# Mutating a nanobody against a hemerythrin-like protein

The target is a hemerythrin-like domain-containing protein from Rhodospirillales.

Target sequence: MFTISSKIGQLLHQDHVQAIALLQKLEQFLIAQTSKRPPDVANDAVKALLKDVAYIIDDEITRHFGFEEGHLFPALAEAGETGMTTFLAHEHGMIRPVAQELGALARTAMQEGFTPDSWKQFHSLGLEMVEREIFHIQKEEMGLLSAISALLDPMTDAELAMKFSES

Starting nanobody and first template, numbered sequentially rather than by an antibody scheme: QVQLQESGGGLVQPGGSLRLSCAASGSTSGIIAMGWYRQVPGKERELVATIFGDDFKIFADSARGRFTISRGNAKNTVYLQMNNLKPEDTAVYYCWSNSYRRTITETWGQGTQVTVSS

This is the structural model for those sequences.
């Protein structure tokens, strides 16, 4: 664990830790199941997981990606970093549709249960979401947080941290 | 479990070049990134360069412009090409990997000495 000196970097890191914990929980659930036999959504643990997927993924897409694209990446671009932020924004565009479909499947399953087809889709998209987001978070942890510490002055850091807290 | 094997270190004169190699074996399908850290005695390990599976690269400021990182044909091998070496580059260089298999884990190689001296 390297030291994070910026306020915005620490806040983003906290989001990443929470996202990784959810993704690990989702993966453990999916690995324990075959893609052919739907789990029982009346089971309390299954319901709790589906709620987390439905709501945490919405939060990550709307709040975290939106903040980075709307505020953080422009600030880094003004400070001279454009290649990394363009790459990460492209990955957001690849991740969003997977996250949105996974969330929709989770919400439908909470009300109606899984069919064999919807479970197969959820199982496949869930594993894809875990892989894409875990890999994406590691790029942010190693690259983005370092760029923030190297390039953003304390005033910009404080302003970004305030905006992130409001979002 | 991932295992990492480094090679390519040694003694070189200022201005010279070295190429470090790292081969990953074992459970390599979960590797997110591979790269290189270095350590001068009495200091913490510091990042030199990292390459992700999709060729996304990160460099420390001290390495940018002089070092390059690439994958071999087999993709489980990573190379650090170090050019225009300076005495300040003298360190033990460690191959490093980041993997996800149910949890995120790090693996370190045993390290290889690079000495830049006349």
């Amino acid at each position: 664990m390297f030291t994070i000196s910026s306020k915005i970097g620490q806040l983003l890191h906290q989001d990443h830790v929470q996202a990784i914990a959810l993704l690990q929980k989702l993966e453990q659930f999916l690995i324990a199941q075959t893609s052919k036999r739907p789990p029982d959504v009346a089971n309390d643990a299954v319901k709790a997981l589906l709620k987390d997927v439905a709501y945490i993924i919405d939060d990550e897409i709307t709040r975290h990606f939106g903040f980075e694209e709307g505020h953080l990446f422009p600030a880094l671009a003004e400070a001279g970093e454009t290649g990394m932020t363009t790459f990460l924004a492209h990955e957001h565009g690849m991740i969003r549709p997977v996250a949105q479909e996974l969330g929709a499947l989770a919400r439908t399953a909470m009300q109606e249960g899984f069919t064999p087809d919807s479970w197969k889709q959820f199982h496949s998209l869930g594993l894809e979401m875990v892989e894409r987001e875990i890999f994406h978070i590691q790029k942010e942890e190693m690259g983005l947080l370092s760029a923030i510490s190297a390039l953003l002055d304390p005033m910009t850091d404080a302003e970004l941290a305030m905006k992130f807290s409001e979002s | 479990q991932v295992q990492l094997q480094e090679s390519g270190g040694g003694l070189v004169q200022p201005g010279g070049s070295l190429r470090l190699s790292c081969a990953a074996s074992g459970s390599t399908s979960g590797i997110i990134a591979m790269g290189w850290y270095r350590q001068v005695p009495g200091k913490e390990r510091e990042l030199v360069a990292t390459i992700f599976g999709d060729d996304f690269k990160i460099f420390a400021d001290s390495a940018r412009g002089r070092f390059t990182i690439s994958r071999g044909n087999a993709k489980n091998t990573v190379y650090l090409q170090m050019n225009n070496l300076k005495p300040e580059d003298t360190a033990v260089y460690y191959c490093w990997s980041n993997s996800y298999r149910r949890t995120i884990t790090e693996t370190w190689g045993q390290g290889t000495q690079v000495t830049v001296s006349s």

All structures here are computed, so read every effect on binding as a prediction rather than a measurement.

## F52I+D54Y+R102Q

After F52I+D54Y+R102Q, does the nanobody attach to the target better than before?

Prediction: No, it attaches far less well.

In the template, CDR2 residue F52 rests against target Q138 and K139, and D54 forms a salt bridge with that lysine. R102, in CDR3, touches target I31. The variant gives up the ring at 52 and both charges, and has no reliable modeled position on the target. No single mutation can be blamed, and none is kept.

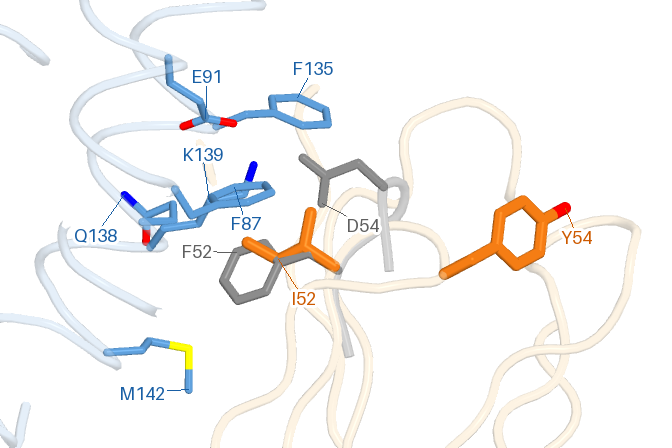
F52I and D54Y on the template's pose near target E91, Q138 and K139, with old side chains gray, new ones orange and target residues blue. Throughout, dashed lines are the polar contacts of just the one model drawn; only those that persist from model to model count as bonds in the text.

## G30S+D54G+I58V

Is G30S+D54G+I58V affinity-enhancing, affinity-reducing or neutral?

Prediction: Strongly affinity-reducing.

Binder G30, in CDR1, only grazes target F135, while I58, in CDR2, lies against target M142 and G143. The variant's contacts are uncertain. Glycine at 54 removes the salt bridge and may loosen the loop, although the other mutations could also contribute. The template stays.

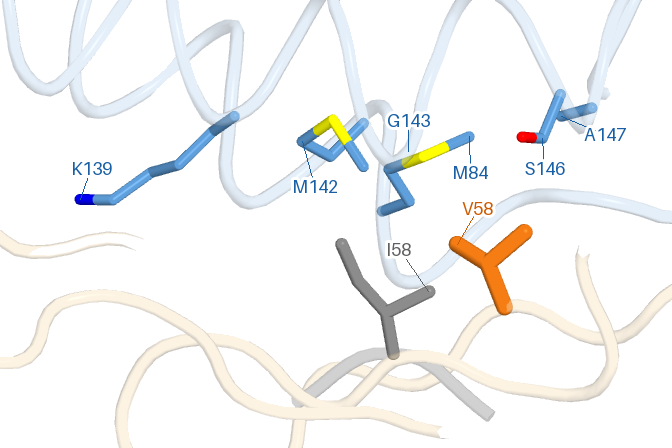
I58V with nearby target residues, including K139, M142 and G143.

## F52W+D54Y+R102S

How does F52W+D54Y+R102S stack up against the template on binding?

Prediction: Far behind it.

Binder position 52 remains aromatic this time, but tryptophan needs more room beside target Q138 and K139. Tyrosine cannot replace the charge of D54, and serine lacks the reach of R102 toward target I31. No convincing complex emerges to separate these possible causes, and all three mutations are dropped.

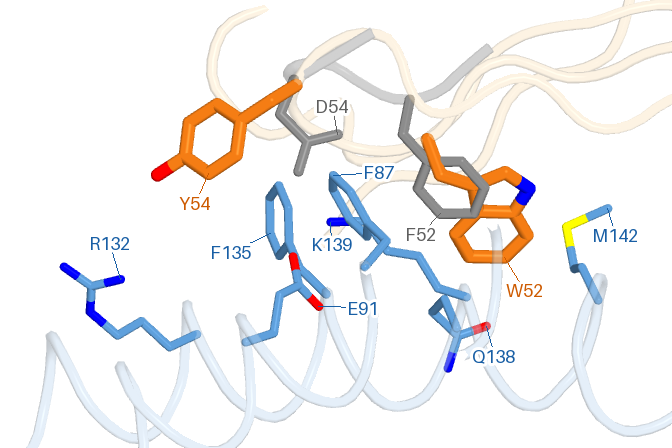
F52W and D54Y on the template's pose, near target F135, Q138 and K139.

## Y100N

Say we engineer Y100N into the binder. Gain, loss or no real change in binding?

Prediction: A large loss.

Y100, in CDR3, lies against target Q24, E27, V130 and I134 and hydrogen-bonds to E27. Tyrosine suits this mixed helical surface because it combines a broad ring with a polar tip. Asparagine probably covers too little of it, though the variant cannot be placed with confidence. Y100 stays.

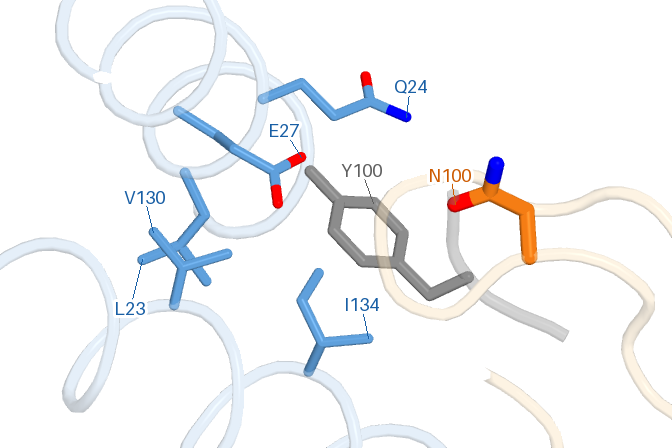
Y100N on the template's pose, among target Q24, E27, V130 and I134.

## D54I+W96Y+Y100V

In what direction, if any, does D54I+W96Y+Y100V move binding?

Prediction: Sharply downward.

Isoleucine cannot form the salt bridge to target K139, and tyrosine offers target M142 a smaller ring than CDR3 residue W96 does. Valine at 100 is hydrophobic but has neither ring nor hydroxyl. The variant's placement is unresolved, as is each mutation's share of the loss. The template is unchanged.

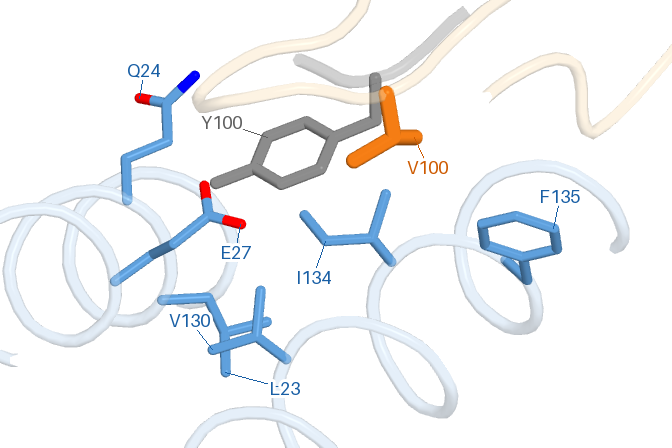
Y100V on the template's pose, near target Q24, E27, V130 and I134.

## I31F

Does the binder hold the target better once it carries I31F?

Prediction: No, it holds much less well.

The binder's own I31, in CDR1, only brushes target F135, yet phenylalanine here leaves no dependable binding arrangement. So light a contact does not explain the result. The larger ring might disturb the loop itself, and isoleucine is retained.

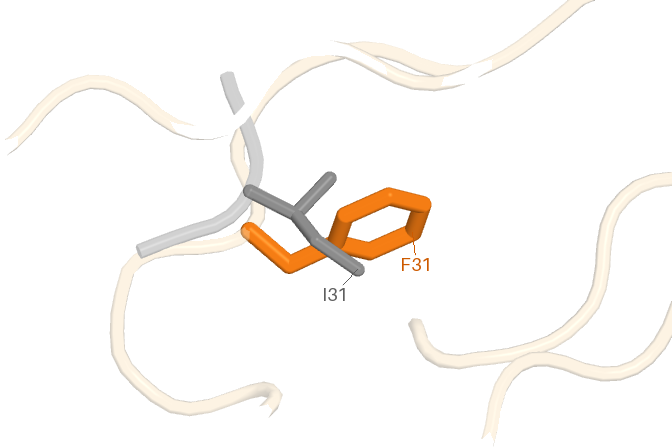
I31F on the template's pose, with no target residue close enough to draw.

## N98A

Would you classify N98A as affinity-enhancing, affinity-reducing or neutral?

Prediction: Affinity-reducing, by a wide margin.

N98, in CDR3, hydrogen-bonds to target Q138, which binder I32 and F52 also touch. Alanine's methyl group cannot make that bond, and the variant finds no clear seat. A polar group enclosed by an interface generally needs a partner, which may be why the amide matters. N98 remains.

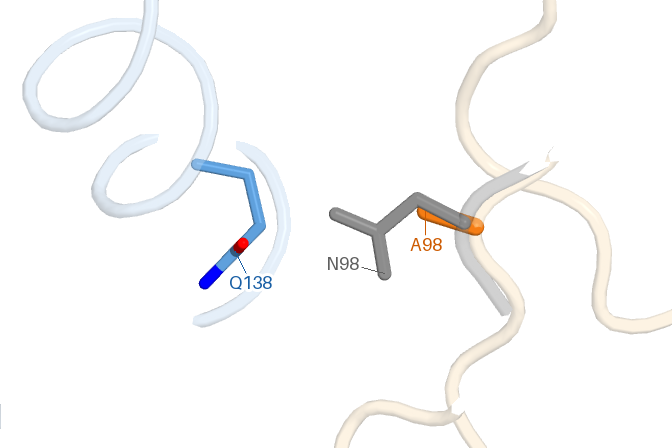
N98A on the template's pose, beside target Q138.

## F56D

Where does F56D stand relative to the template on binding?

Prediction: Well behind it.

F56, in CDR2, nestles against target M84, F87 and K139. Aspartate could in principle pair with the lysine, but it takes a ring away from two hydrophobic neighbors. The new contacts are too uncertain to read, so lost packing is only a likely explanation. The mutation is discarded.

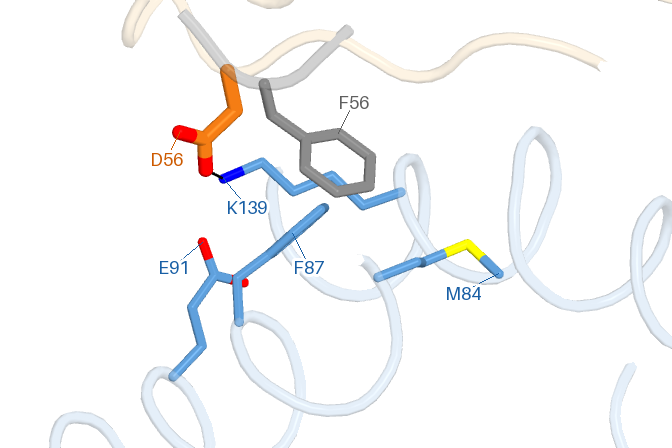
F56D with target M84, F87, E91 and K139.

## F56W

Suppose the binder carries F56W instead. Gain, loss or no real change?

Prediction: A large loss of binding.

Tryptophan preserves aromatic character, yet yields no trustworthy fit against target M84, F87 and K139. Since both a small acid and a larger ring fare poorly, this patch seems to select for shape as well as hydrophobicity. F56 stays.

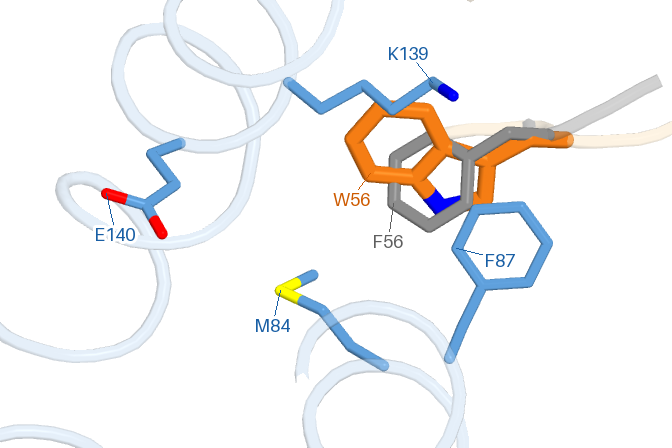
F56W on the template's pose, near target M84, F87, K139 and E140.

## D54H

Which way, if any, does D54H shift binding?

Prediction: Steeply downward.

Binder D54 pairs with target K139 but also sits near the like charge of target E91. Histidine removes both the attraction and the repulsion, and no well-defined complex results. The salt bridge apparently outweighs the repulsion, consistent with the combinations that put tyrosine, glycine or isoleucine here. D54 is kept.

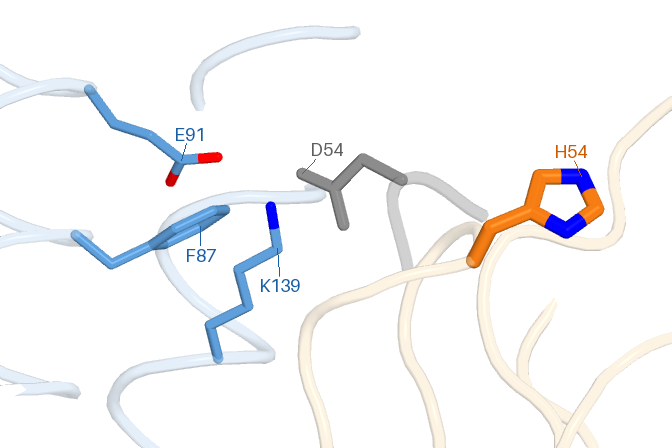
D54H on the template's pose, near target F87, E91 and K139.

## T50S

With T50S, does the nanobody attach more firmly than before?

Prediction: No, far less firmly.

T50, in CDR2, touches target M142. Serine lacks just one methyl group, but the modeled binder adopts a different pose, where S50 touches target A32 and hydrogen-bonds to its backbone. The methyl may help seat the binder on M142, and a new hydrogen bond elsewhere need not signal progress. T50 remains.

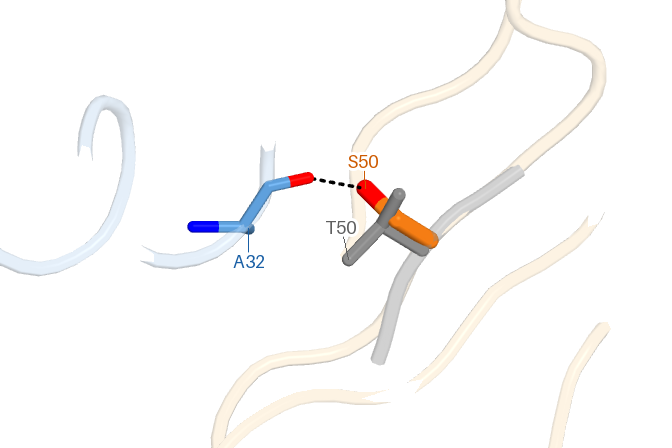
T50S beside target A32, with the old binder laid onto the new pose.

## Y100E

Does Y100E enhance affinity, reduce it or leave it alone?

Prediction: It reduces affinity greatly.

The pose changes, and tyrosine's contacts with target Q24, E27, V130 and I134 give way to a backbone hydrogen bond with target Q138. In the old pose, glutamate would face the like charge of E27. Neutral asparagine also fares badly, however, so the missing ring is the more general inference. The template keeps Y100.

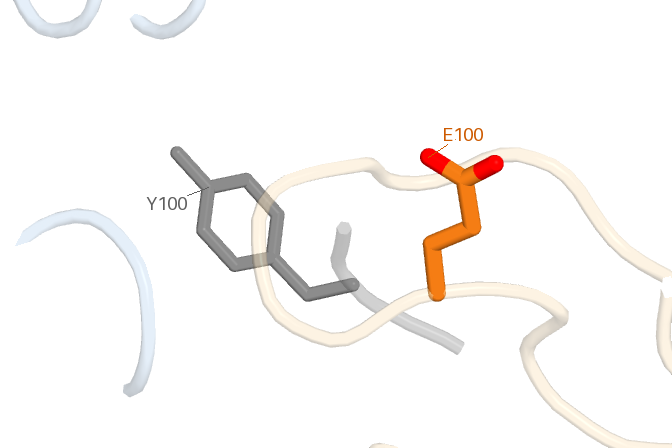
Y100E with the old binder laid onto the new pose and no target residue near enough to draw.

## F56L+I58Y+R102D

How does F56L+I58Y+R102D compare with the template on binding?

Prediction: A long way behind it.

Leucine removes the ring beside target M84 and F87, tyrosine adds bulk at target M142 and G143, and aspartate reverses the charge of the side chain touching target I31. Any of these could hurt, and the modeled complex is too uncertain to say which. None is carried forward.

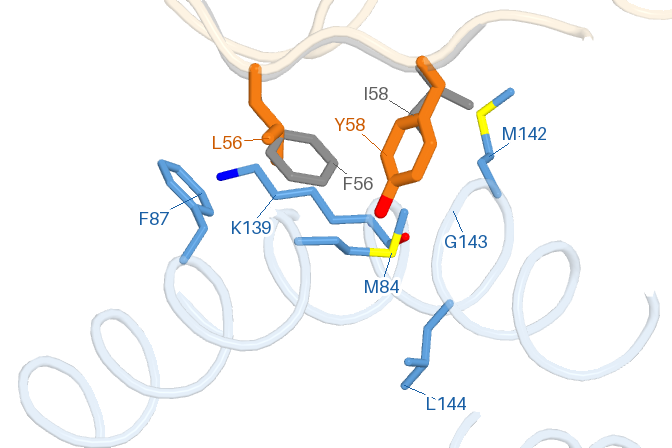
I58Y and F56L on the template's pose, near target M84, F87, M142 and G143.

## G53T

Say we introduce G53T. Gain, loss or no real change in binding?

Prediction: Gain.

G53, in CDR2, has no consistent target contact, and threonine only skims target F135. However, its neighbors F52 and D54 now both press against F135, and binder I104 gains contact with target Q138. Threonine restricts the backbone more than glycine does, so it may steady the loop in a shape that fits the helix. This variant becomes the template.

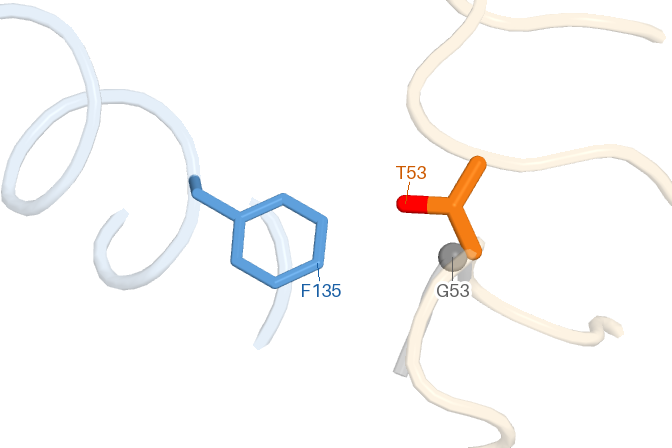
G53T beside target F135.

## I58V+R102G+I104L

In what direction, if any, does I58V+R102G+I104L move binding from the G53T template?

Prediction: Upward.

V58 preserves the contacts with target M142 and G143. G102 gives up arginine's contact with target I31 but retains the template's backbone hydrogen bond to target Q24. In CDR3, L104 still meets target I20 and Q138 but leaves I134.

These contacts do not explain the gain. Glycine might let CDR3 turn with less strain, but no mutation is isolated. I58V also appears in the unfavorable G30S+D54G+I58V, a reminder that a combination says little about each member. All three mutations are carried forward.

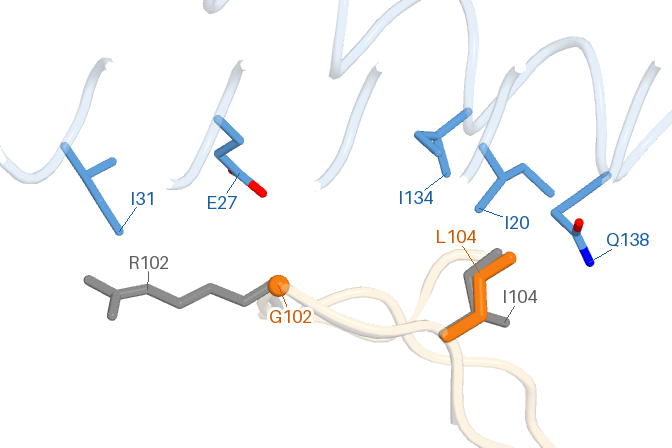
I104L and R102G with target I20, E27, I31, I134 and Q138.

## The resulting design

The best design is G53T+I58V+R102G+I104L, predicted to bind far better than the starting nanobody, with a confidently modeled interface.

Final sequence: QVQLQESGGGLVQPGGSLRLSCAASGSTSGIIAMGWYRQVPGKERELVATIFTDDFKVFADSARGRFTISRGNAKNTVYLQMNNLKPEDTAVYYCWSNSYRGTLTETWGQGTQVTVSS

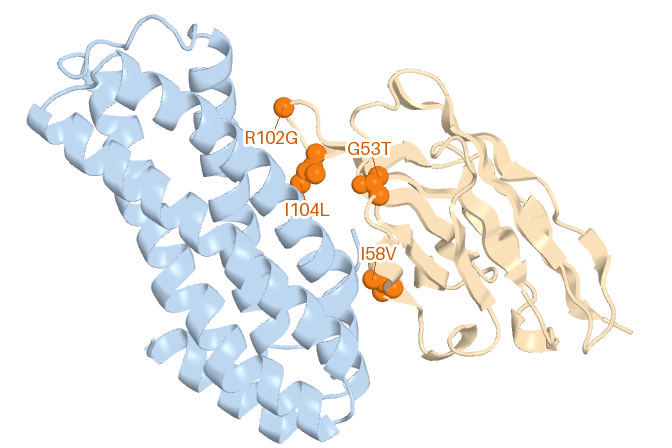
The whole complex, with the target pale blue, the binder pale orange and side chains that differ from the start as orange spheres.

## What this target wants from a binder

The predictions favor covering the target helix from V130 to G143 with closely fitted side chains and a few polar partners. Single mutations support tyrosine at binder position 100 against target Q24, E27, V130 and I134, and phenylalanine at 56 against target M84 and F87. They also support aspartate at 54 for target K139, asparagine at 98 for target Q138, threonine at 50 for target M142, and threonine over glycine at 53.

In the modeled complex, binder I32 and F52 cover target F135 and Q138, binder L47, F52, V58 and W96 surround target M142, and framework Y37 and R45 meet target F2. Valine at 58, glycine at 102 and leucine at 104 are favored as a set.

The predictions argue against removing the ring at binder position 100, the charge at 54, the amide at 98 or the methyl at 50. They also disfavor phenylalanine at 31, and either aspartate or tryptophan at 56.